# Nanobody variants against a CMP/dCMP-type deaminase domain protein

The target is a CMP/dCMP-type deaminase domain-containing protein. The site spans its N-terminal segment, the helix that follows, and a stretch of strands and loop near the C-terminus.

Target sequence: MAHELTTDEQQLISYAEKAIIRFNTIRQNHGGIDTLYSFILSDSGKIYDGACFEPSIQQATICGERHAIANLILQESYSARIRSILVADPVPSVQNVSTTPCGTCRHIIHQFSTPEATVLCMQYMRQGTTWVFPRIDTYLIKDLYPYPYTPNEHLWD

Starting nanobody (VHH, 124 residues): EVQLVESGGGVVQPGRSLRLSCAASGFPISSYYMHWVRQAPGKGLEWIGNIFFAGNTLYNPSLKSLVTISRDDSTNTLYLQMNSLRAEDTAIYYCARASYTIADGRMYTYLASWGKGTLVTVSS

The two are predicted to dock like this:
């Protein structure tokens, strides 16, 4: 059964495209490599950025999703809720399967969302001095993480 | 209501260039992926390319060197620039607004709103 992309999801995609071009233009000017980004639309209507941070000590790596969630929590507190999250993965060519959040990130996304929160998995590619966005796969968080770990700490505040 | 009106078609000599326009109303053109598609006589639909929200574009690889898609958000108009036209470029050219369906967890783009098209004839 098909349904249309919501206005909120279109807003998030539009924001992500512009942000990726801006961020990667800066990185390209310094010889940088395209990276994973995440963008959260909260229930408040605000959008929060995240980028994969890979320091020389790999144990200190921060996923873009966790980076964006940290920004969300900082600005709106633990009562904040994710309406939609977009994960953008650089690929050399269009892939048949988009990168989805890892298990840790699925848990944290689920923790700060309703079961109907949407997860948009975008592929993006360098094309000359700009980037193109040929494919998005979408999920509900309840479908990515259908049997969540929920001990007696189910709700945070 | 959504309306798309193509213009700029006509008869043109091989080797020439032509710019088609698509006037959009009922929605802001920058808020949707916009597409150009053509259909040669007796043939199926051939996708030309699209423009993303940020204004960057993706083209059919077979046409990439011959076409440029742009838009003017202030006039709500989509453009198709075609260069070095050949007889095989004779077709009805349509602009279309994407709609997005989600089926089995994948977003599919389909072209739900179409203009009536503008005919381009490249005479030999």
């Amino acid at each position: 059964m098909a349904h249309e992309l919501t206005t909120d999801e279109q807003q998030l995609i539009s924001y992500a495209e512009k942000a990726i071009i801006r961020f990667n233009t800066i990185r390209q000017n310094h010889g940088g490599i395209d990276t994973l980004y995440s963008f959260i639309l909260s229930d408040s209507g605000k959008i929060y950025d995240g980028a994969c941070f890979e320091p020389s000590i790999q144990q200190a790596t921060i996923c873009g999703e966790r980076h964006a969630i940290a920004n969300l929590i900082l600005q709106e507190s633990y009562s904040a809720r994710i309406r939609s999250i977009l994960v953008a993965d650089p690929v050399p060519s269009v892939q048949n399967v988009s990168t989805t959040p890892c298990g840790t990130c699925r848990h944290i996304i689920h923790q700060f969302s309703t079961p109907e929160a949407t997860v948009l998995c975008m592929q993006y590619m360098r094309q000359g001095t700009t980037w193109v966005f040929p494919r998005i796969d979408t999920y509900l968080i309840k479908d990515l993480y259908p049997y969540p770990y929920t001990p007696n700490e189910h709700l945070w505040d | 209501e959504v309306q798309l009106v193509e213009s700029g078609g006509g008869v043109v000599q091989p080797g020439r260039s032509l710019r088609l326009s698509c006037a959009a109303s009922g929605f802001p053109i920058s808020s949707y992926y916009m597409h150009w598609v053509r259909q040669a006589p007796g043939k199926g639909l051939e996708w030309i390319g699209n423009i993303f929200f940020a204004g960057n574009t993706l083209y059919n690889p077979s046409l990439k060197s011959l076409v440029t898609i742009s838009r003017d958000d202030s006039t709500n108009t989509l453009y198709l620039q075609m260069n070095s036209l050949r007889a095989e470029d004779t077709a009805i050219y349509y602009c279309a607004r994407a709609s997005y369906t989600i089926a089995d967890g994948r977003m599919y783009t389909y072209l739900a709103s179409w203009g009536k098209g503008t005919l381009v004839t490249v005479s030999s």

All structures and binding effects here are computed, with none measured at the bench. Numbering is sequential along each chain and follows no antibody scheme.

At the start, binder Tyr33 in CDR1 hydrogen-bonds to target Glu17. CDR2 bridges the helix and target Trp131 to Phe133, while CDR3 lies against the N-terminal segment and the strand from target Arg135 to Thr138. Each step is compared with the baseline, the best design so far.

## Step 1: p.Asn56Ser

Under p.Asn56Ser, the interface is predicted to become stronger. Like asparagine, serine at this CDR2 position hydrogen-bonds to the backbone of target Trp131, and neighbouring binder Thr57 gains a backbone hydrogen bond to target Gln127. The shorter side chain may let the loop settle closer. Ser56 joins the baseline.

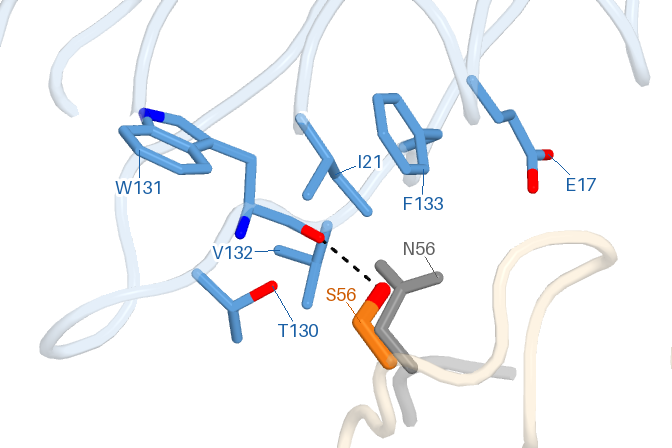
Binder p.Asn56Ser near target Trp131 and Val132, with the old side chain gray, the new one orange and target residues blue. Throughout, dashed lines are the polar contacts of just the one model drawn; some don't hold up in repeat predictions, and the text doesn't count them.

## Step 2: p.Ala54Tyr

The takeaway for p.Ala54Tyr: predicted binding deteriorates sharply. Binder Ala54 in CDR2 sits against target Glu17 and Lys18, with a backbone hydrogen bond to Glu17. The variant has no reliable binding pose, plausibly because a phenol ring cannot fit so close to the helix. Ala54 stays.

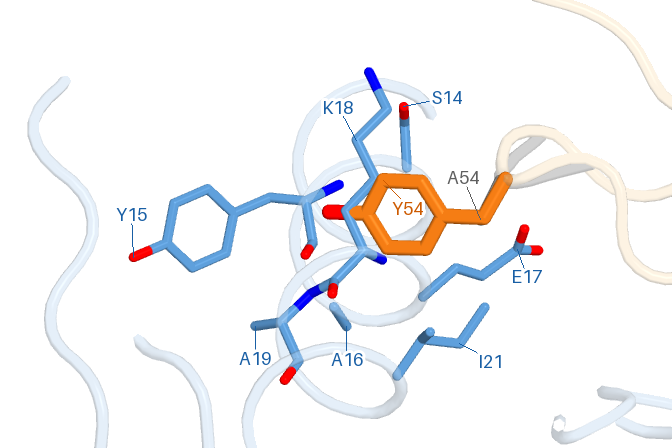
Binder p.Ala54Tyr laid onto the earlier pose, near target Ser14, Glu17 and Lys18.

## Step 3: p.Thr101Gln

Computed binding verdict for p.Thr101Gln: about steady. Binder Thr101 in CDR3 rests on target Ala2, whereas glutamine only grazes Ala2 and His3. The longer polar side chain appears to find no useful partner, and the baseline is unchanged.

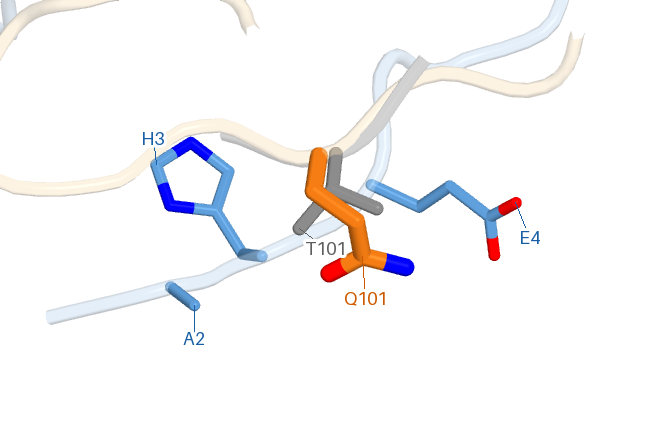
Binder p.Thr101Gln beside target Ala2, His3 and Glu4.

## Step 4: p.Phe53Asn and p.Leu58Met

For the p.Phe53Asn and p.Leu58Met variant, we'd expect binding to be far weaker than the baseline's. In CDR2, binder Phe53 covers target Ile13, Ser14 and Glu17, and binder Leu58 meets target Val132. The variant cannot be placed with confidence. Losing the ring's broad nonpolar surface is a plausible cause, but the substitutions are not separated, and neither is kept.

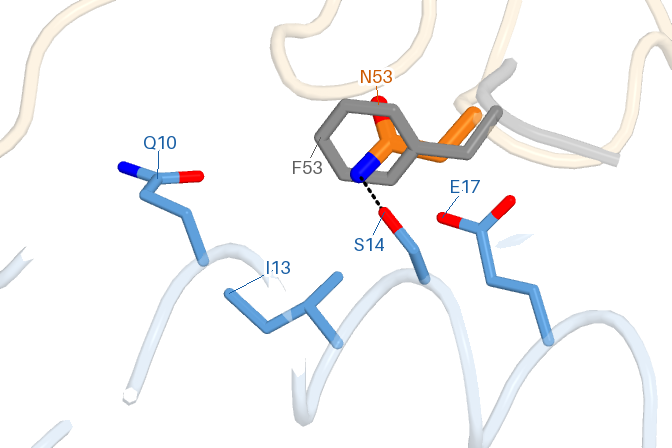
Binder p.Phe53Asn with target Gln10, Ile13, Ser14 and Glu17.

## Step 5: p.Phe53Ser and p.Arg106Glu

Under p.Phe53Ser with p.Arg106Glu, the modelled interface becomes much weaker. Binder Arg106 in CDR3 lies against target Arg135, so a negative charge looks attractive on paper. However, serine also removes the ring that covers the helix, and no dependable pose emerges. Either change could be responsible, and both are dropped.

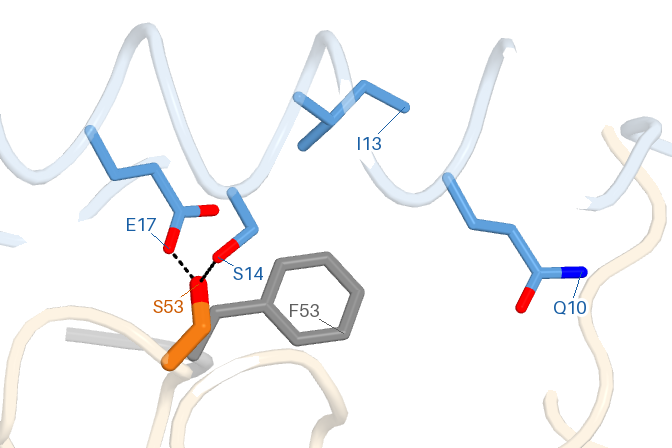
Binder p.Phe53Ser with target Ile13, Ser14 and Glu17.

## Step 6: p.Ala54Lys and p.Arg106Trp

The takeaway for p.Ala54Lys with p.Arg106Trp is a large fall in predicted binding. Lysine brings bulk and positive charge toward target Lys18, while tryptophan replaces the flexible arginine beside target Arg135 with a rigid ring system. Without a trustworthy pose, neither residue's new contacts can be read. The baseline stands.

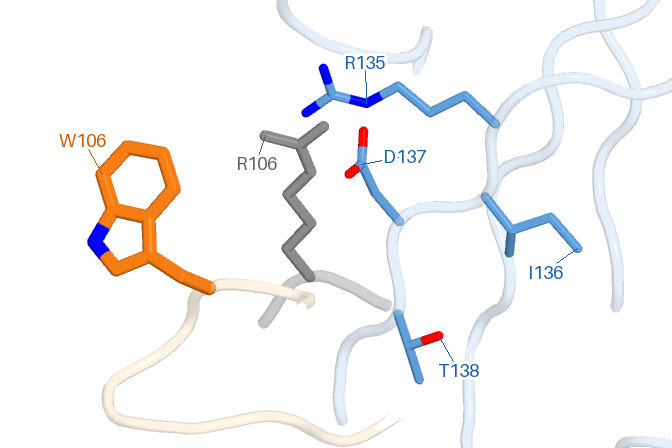
Binder p.Arg106Trp laid onto the earlier pose, beside target Arg135 to Thr138.

## Step 7: p.Thr101Ile

Predicted binding verdict for p.Thr101Ile: improved. Isoleucine trades threonine's contact with target Ala2 for a light brush against Ala2 and His3, and binder Phe52 loses contact with target Pro134. These contacts do not explain the gain. A nonpolar, beta-branched residue may suit the loop's shape better than threonine or glutamine does. Ile101 is carried forward.

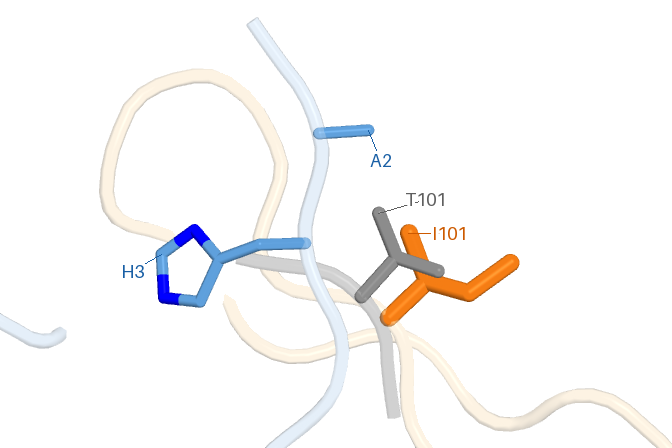
Binder p.Thr101Ile beside target Ala2 and His3.

## Step 8: p.Arg106Asp

With p.Arg106Asp, we'd expect much weaker binding than the baseline's. Arginine lies along target Arg135 despite their like charges, while aspartate holds no steady target contact. The pose shifts: binder Phe52 regains target Pro134, but binder Ile102 loses its packing against target His3 and Leu5, and binder Gly105 loses its backbone bond to target Thr138. Arginine's reach seems to outweigh any repulsion, and it stays.

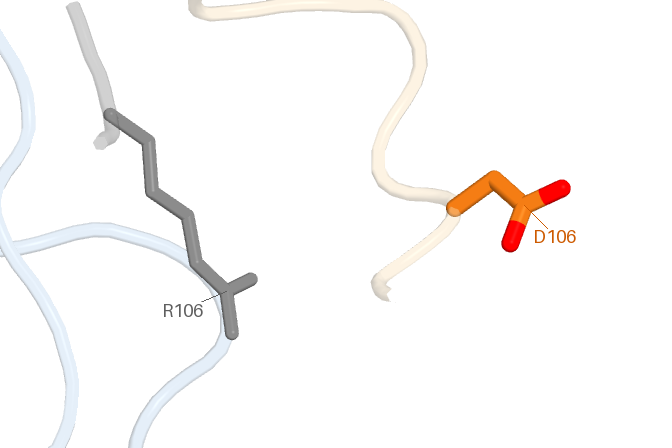
Binder p.Arg106Asp with the old binder laid onto the new pose and no target residue close enough to draw.

## Step 9: p.Tyr33Asn and p.Asp104Ile

Under p.Tyr33Asn and p.Asp104Ile, the interface is predicted to weaken greatly. Binder Tyr33 both leans on and hydrogen-bonds to target Glu17, whereas binder Asp104 in CDR3 hardly reaches target Met1. The variant has no convincing pose. Asparagine may be too short to reach the glutamate, though a cost from the isoleucine cannot be excluded. Neither is kept.

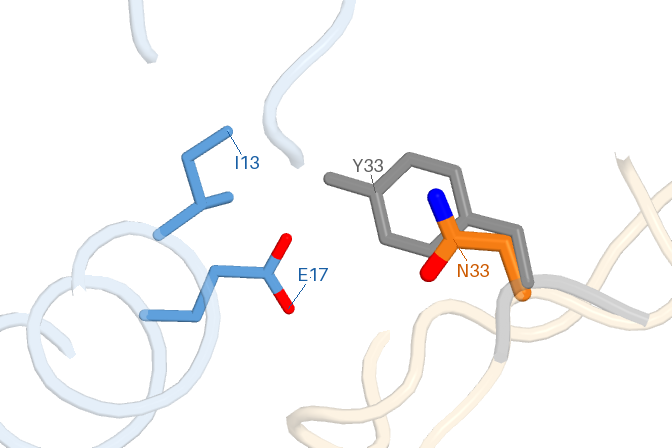
Binder p.Tyr33Asn laid onto the earlier pose, near target Ile13 and Glu17.

## Step 10: p.Phe53Leu and p.Ile102Val

The takeaway for p.Phe53Leu with p.Ile102Val: computed binding deteriorates. Leucine keeps phenylalanine's partners on the helix. In CDR3, valine still touches target His3 but gives up the backbone bond to it, along with contacts to target Leu5 and Thr138. Binder Tyr33, Tyr100 and Arg106 also lose packing, and gains such as a hydrogen bond from binder Ser99 to target Glu4 apparently fall short of compensating. The pair is dropped.

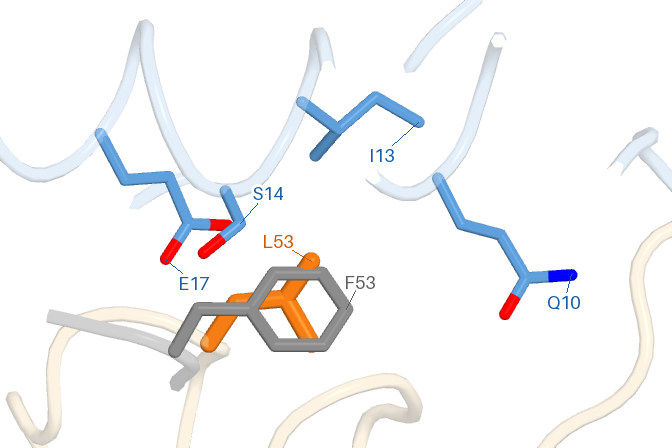
Binder p.Phe53Leu with target Gln10, Ile13, Ser14 and Glu17.

## Step 11: p.Leu58Phe

Modelled binding verdict for p.Leu58Phe: worsened. The ring keeps leucine's contact with target Val132 and adds target Pro134, but binder Tyr100 comes away from target Gln10. Extra bulk in CDR2 may disturb the fit elsewhere. Leu58 stays.

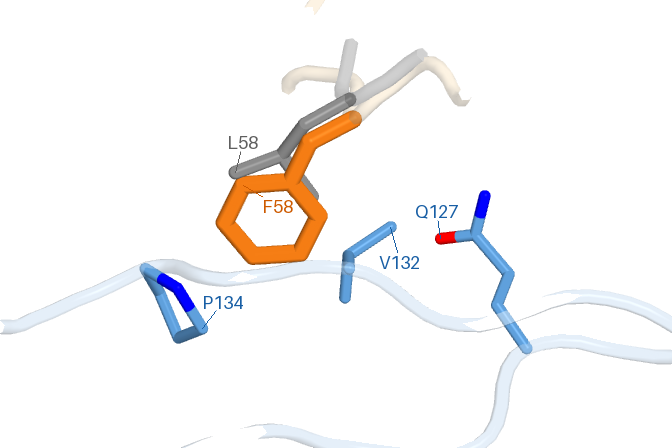
Binder p.Leu58Phe near target Gln127, Val132 and Pro134.

## Step 12: p.Ala54Lys

For p.Ala54Lys alone, we'd expect binding far below the baseline's. Alanine's close fit against target Glu17 and Lys18 gives way to an uncertain pose, so lysine is harmful even without the tryptophan of step 6. Since tyrosine fares similarly, size is a likelier common cause than charge. Ala54 is retained.

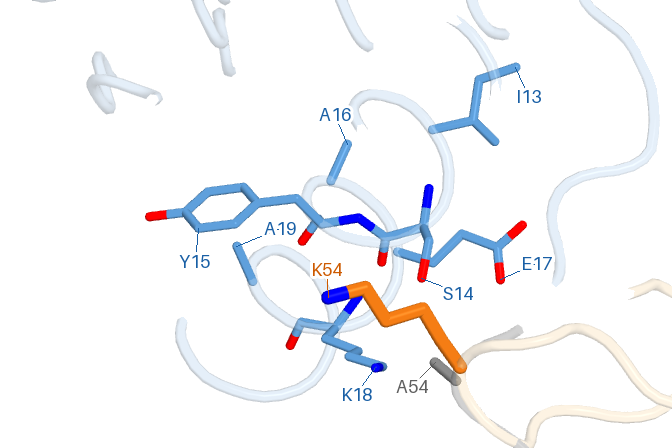
Binder p.Ala54Lys laid onto the earlier pose, along target Ile13 to Ala19.

## Step 13: p.Ser56Asp and p.Tyr100Ala

Under p.Ser56Asp with p.Tyr100Ala, the computed interface becomes far weaker. Aspartate, whose charged side chain cannot donate a hydrogen bond, loses the link to target Trp131 and only skims target Lys18. Alanine in CDR3 still touches target Leu5 and Gln10 and adds a backbone bond to Leu5.

The pose shifts, bringing binder Phe53 onto target Gln10 and Gln11 and taking binder Tyr33 off target Glu17. Neither substitution can be blamed alone, and neither is kept.

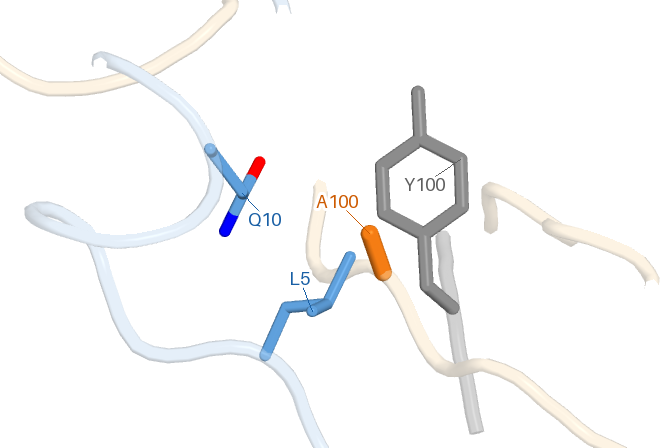
Binder p.Tyr100Ala beside target Leu5 and Gln10.

## Step 14: p.Tyr100Leu

The takeaway for p.Tyr100Leu: predicted binding improves. Tyrosine rests against target Leu5 and Gln10. Leucine lets go of Gln10 in this model but keeps Leu5 and forms a backbone-to-backbone hydrogen bond with it, as alanine does. A less bulky side chain may let the main chains approach. Leu100 enters the baseline.

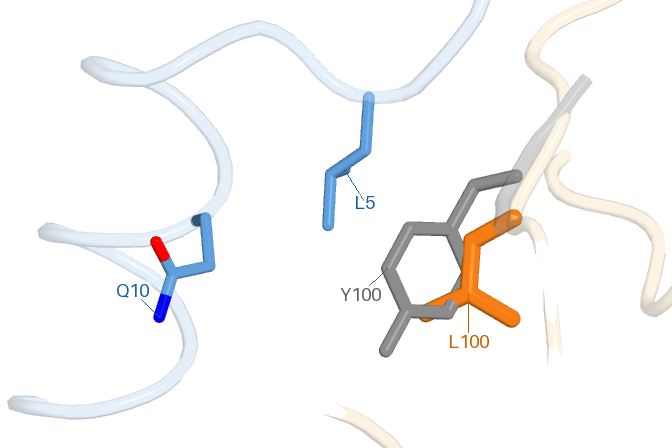
Binder p.Tyr100Leu beside target Leu5 and Gln10.

## Step 15: p.Thr57Ala and p.Ile102Thr

Predicted binding verdict for p.Thr57Ala with p.Ile102Thr: improved. Binder Ala57 preserves the backbone bond to target Gln127. Binder Thr102 keeps the backbone bond and packing with target His3, touches target Leu5, and replaces a packing contact with target Thr138 by a hydrogen bond. Binder Ile101 also settles onto target His3.

Threonine retains isoleucine's branching while offering a hydroxyl to a polar neighbour. That could explain the gain, although the alanine may contribute too. Both are carried forward.

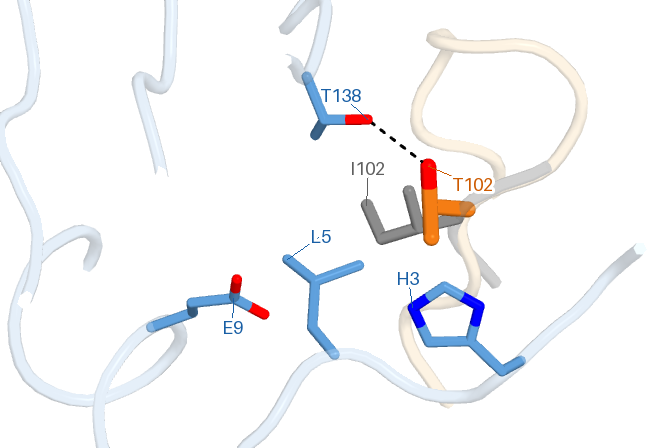
Binder p.Ile102Thr among target His3, Leu5, Glu9 and Thr138.

## Step 16: p.Phe53Leu

For p.Phe53Leu on its own, we'd expect binding much weaker than the baseline's. Leucine still meets target Ile13, Ser14 and Glu17 and keeps the backbone bond to Glu17, while binder Phe52 gains target Pro134. The contacts alone do not account for the drop, but a flat ring may cover the helix more fully than a branched chain. Phe53 stays.

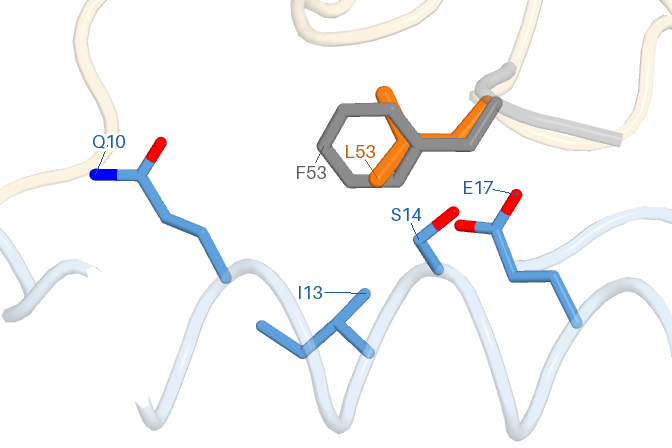
Binder p.Phe53Leu against target Ile13, Ser14 and Glu17.

## Step 17: p.Leu100Phe

Under p.Leu100Phe, the interface is expected to weaken sharply. The backbone bond to target Leu5 survives, and packing moves from target Gln10, which leucine touches in the current baseline, to Leu5. Binder Ile101 slips from target His3 and Glu4 to Ala2, and binder Thr102 loses its hydrogen bond to target Thr138. The ring seems to displace its CDR3 neighbours, consistent with leucine also outranking tyrosine. Leu100 stays.

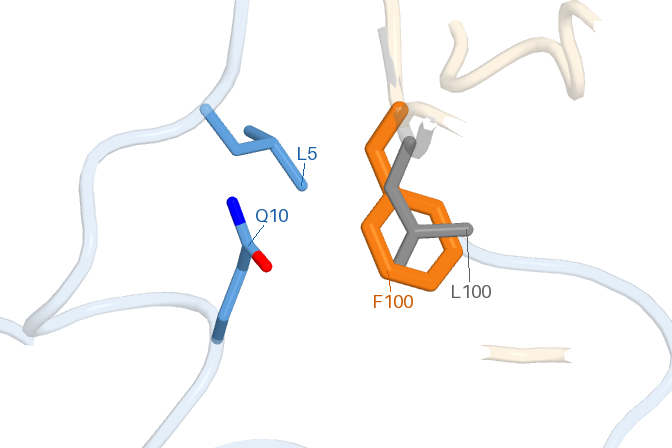
Binder p.Leu100Phe beside target Leu5 and Gln10.

## Step 18: p.Ser56Gly

The takeaway for p.Ser56Gly: modelled binding deteriorates. Glycine loses serine's hydrogen bond to the backbone of target Trp131, leaving only a faint contact, and may also loosen the loop. Smallness alone therefore seems insufficient here. Ser56 is retained.

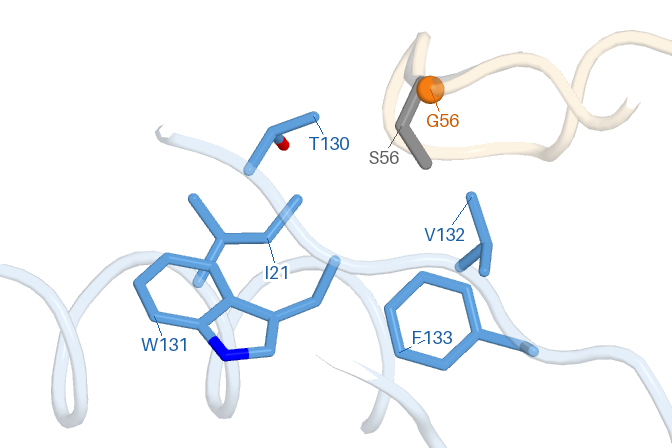
Binder p.Ser56Gly near target Thr130, Trp131 and Val132.

## The top-ranked design

The best design is that of step 15, carrying p.Asn56Ser, p.Thr57Ala, p.Tyr100Leu, p.Thr101Ile and p.Ile102Thr. It is predicted to bind far better than the start, and its interface is modelled with confidence.

Final sequence: EVQLVESGGGVVQPGRSLRLSCAASGFPISSYYMHWVRQAPGKGLEWIGNIFFAGSALYNPSLKSLVTISRDDSTNTLYLQMNSLRAEDTAIYYCARASLITADGRMYTYLASWGKGTLVTVSS

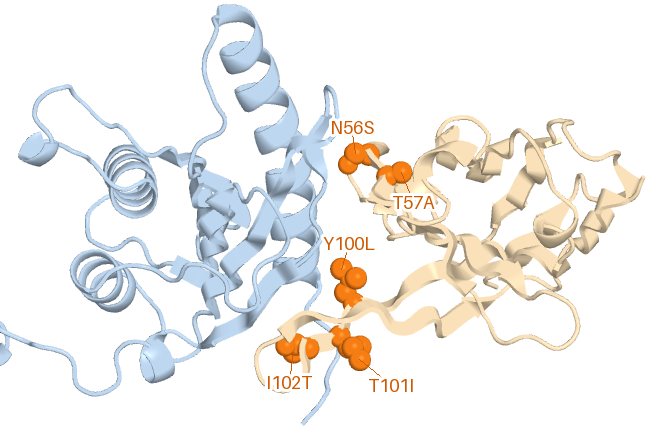
The whole final complex, with the target pale blue, the binder pale orange and side chains that differ from the start as orange spheres.

## What this target wants from a binder

On the helix, the predictions favor surrounding target Glu17 with binder Tyr33, Phe53 and Ala54. Position 53 prefers its aromatic ring even to leucine, while position 54 appears to need a small side chain. Support for Tyr33 comes only from its contacts and a paired substitution.

From target Gln127 to Phe133, they favor a short hydrogen-bonding serine at binder position 56 and leucine over phenylalanine at 58. Binder Phe52 supplies nonpolar contact, and position 57 binds through its backbone and accepts alanine.

In CDR3, they favor side chains compatible with backbone bonds from binder positions 100, 102, 105 and 107 to target Leu5, His3, Thr138 and Ile136, respectively. In the binder, that means aliphatic residues at 100 and 101, a long arginine at 106, and probably threonine at 102, whose benefit is seen only alongside Ala57.

The predictions disfavor bulk at binder position 54, aromatic rings at 58 and 100, and loss of the ring at 53 or the hydrogen bond at 56. They also disfavor aspartate at 106, however inviting the charge of target Arg135 looks.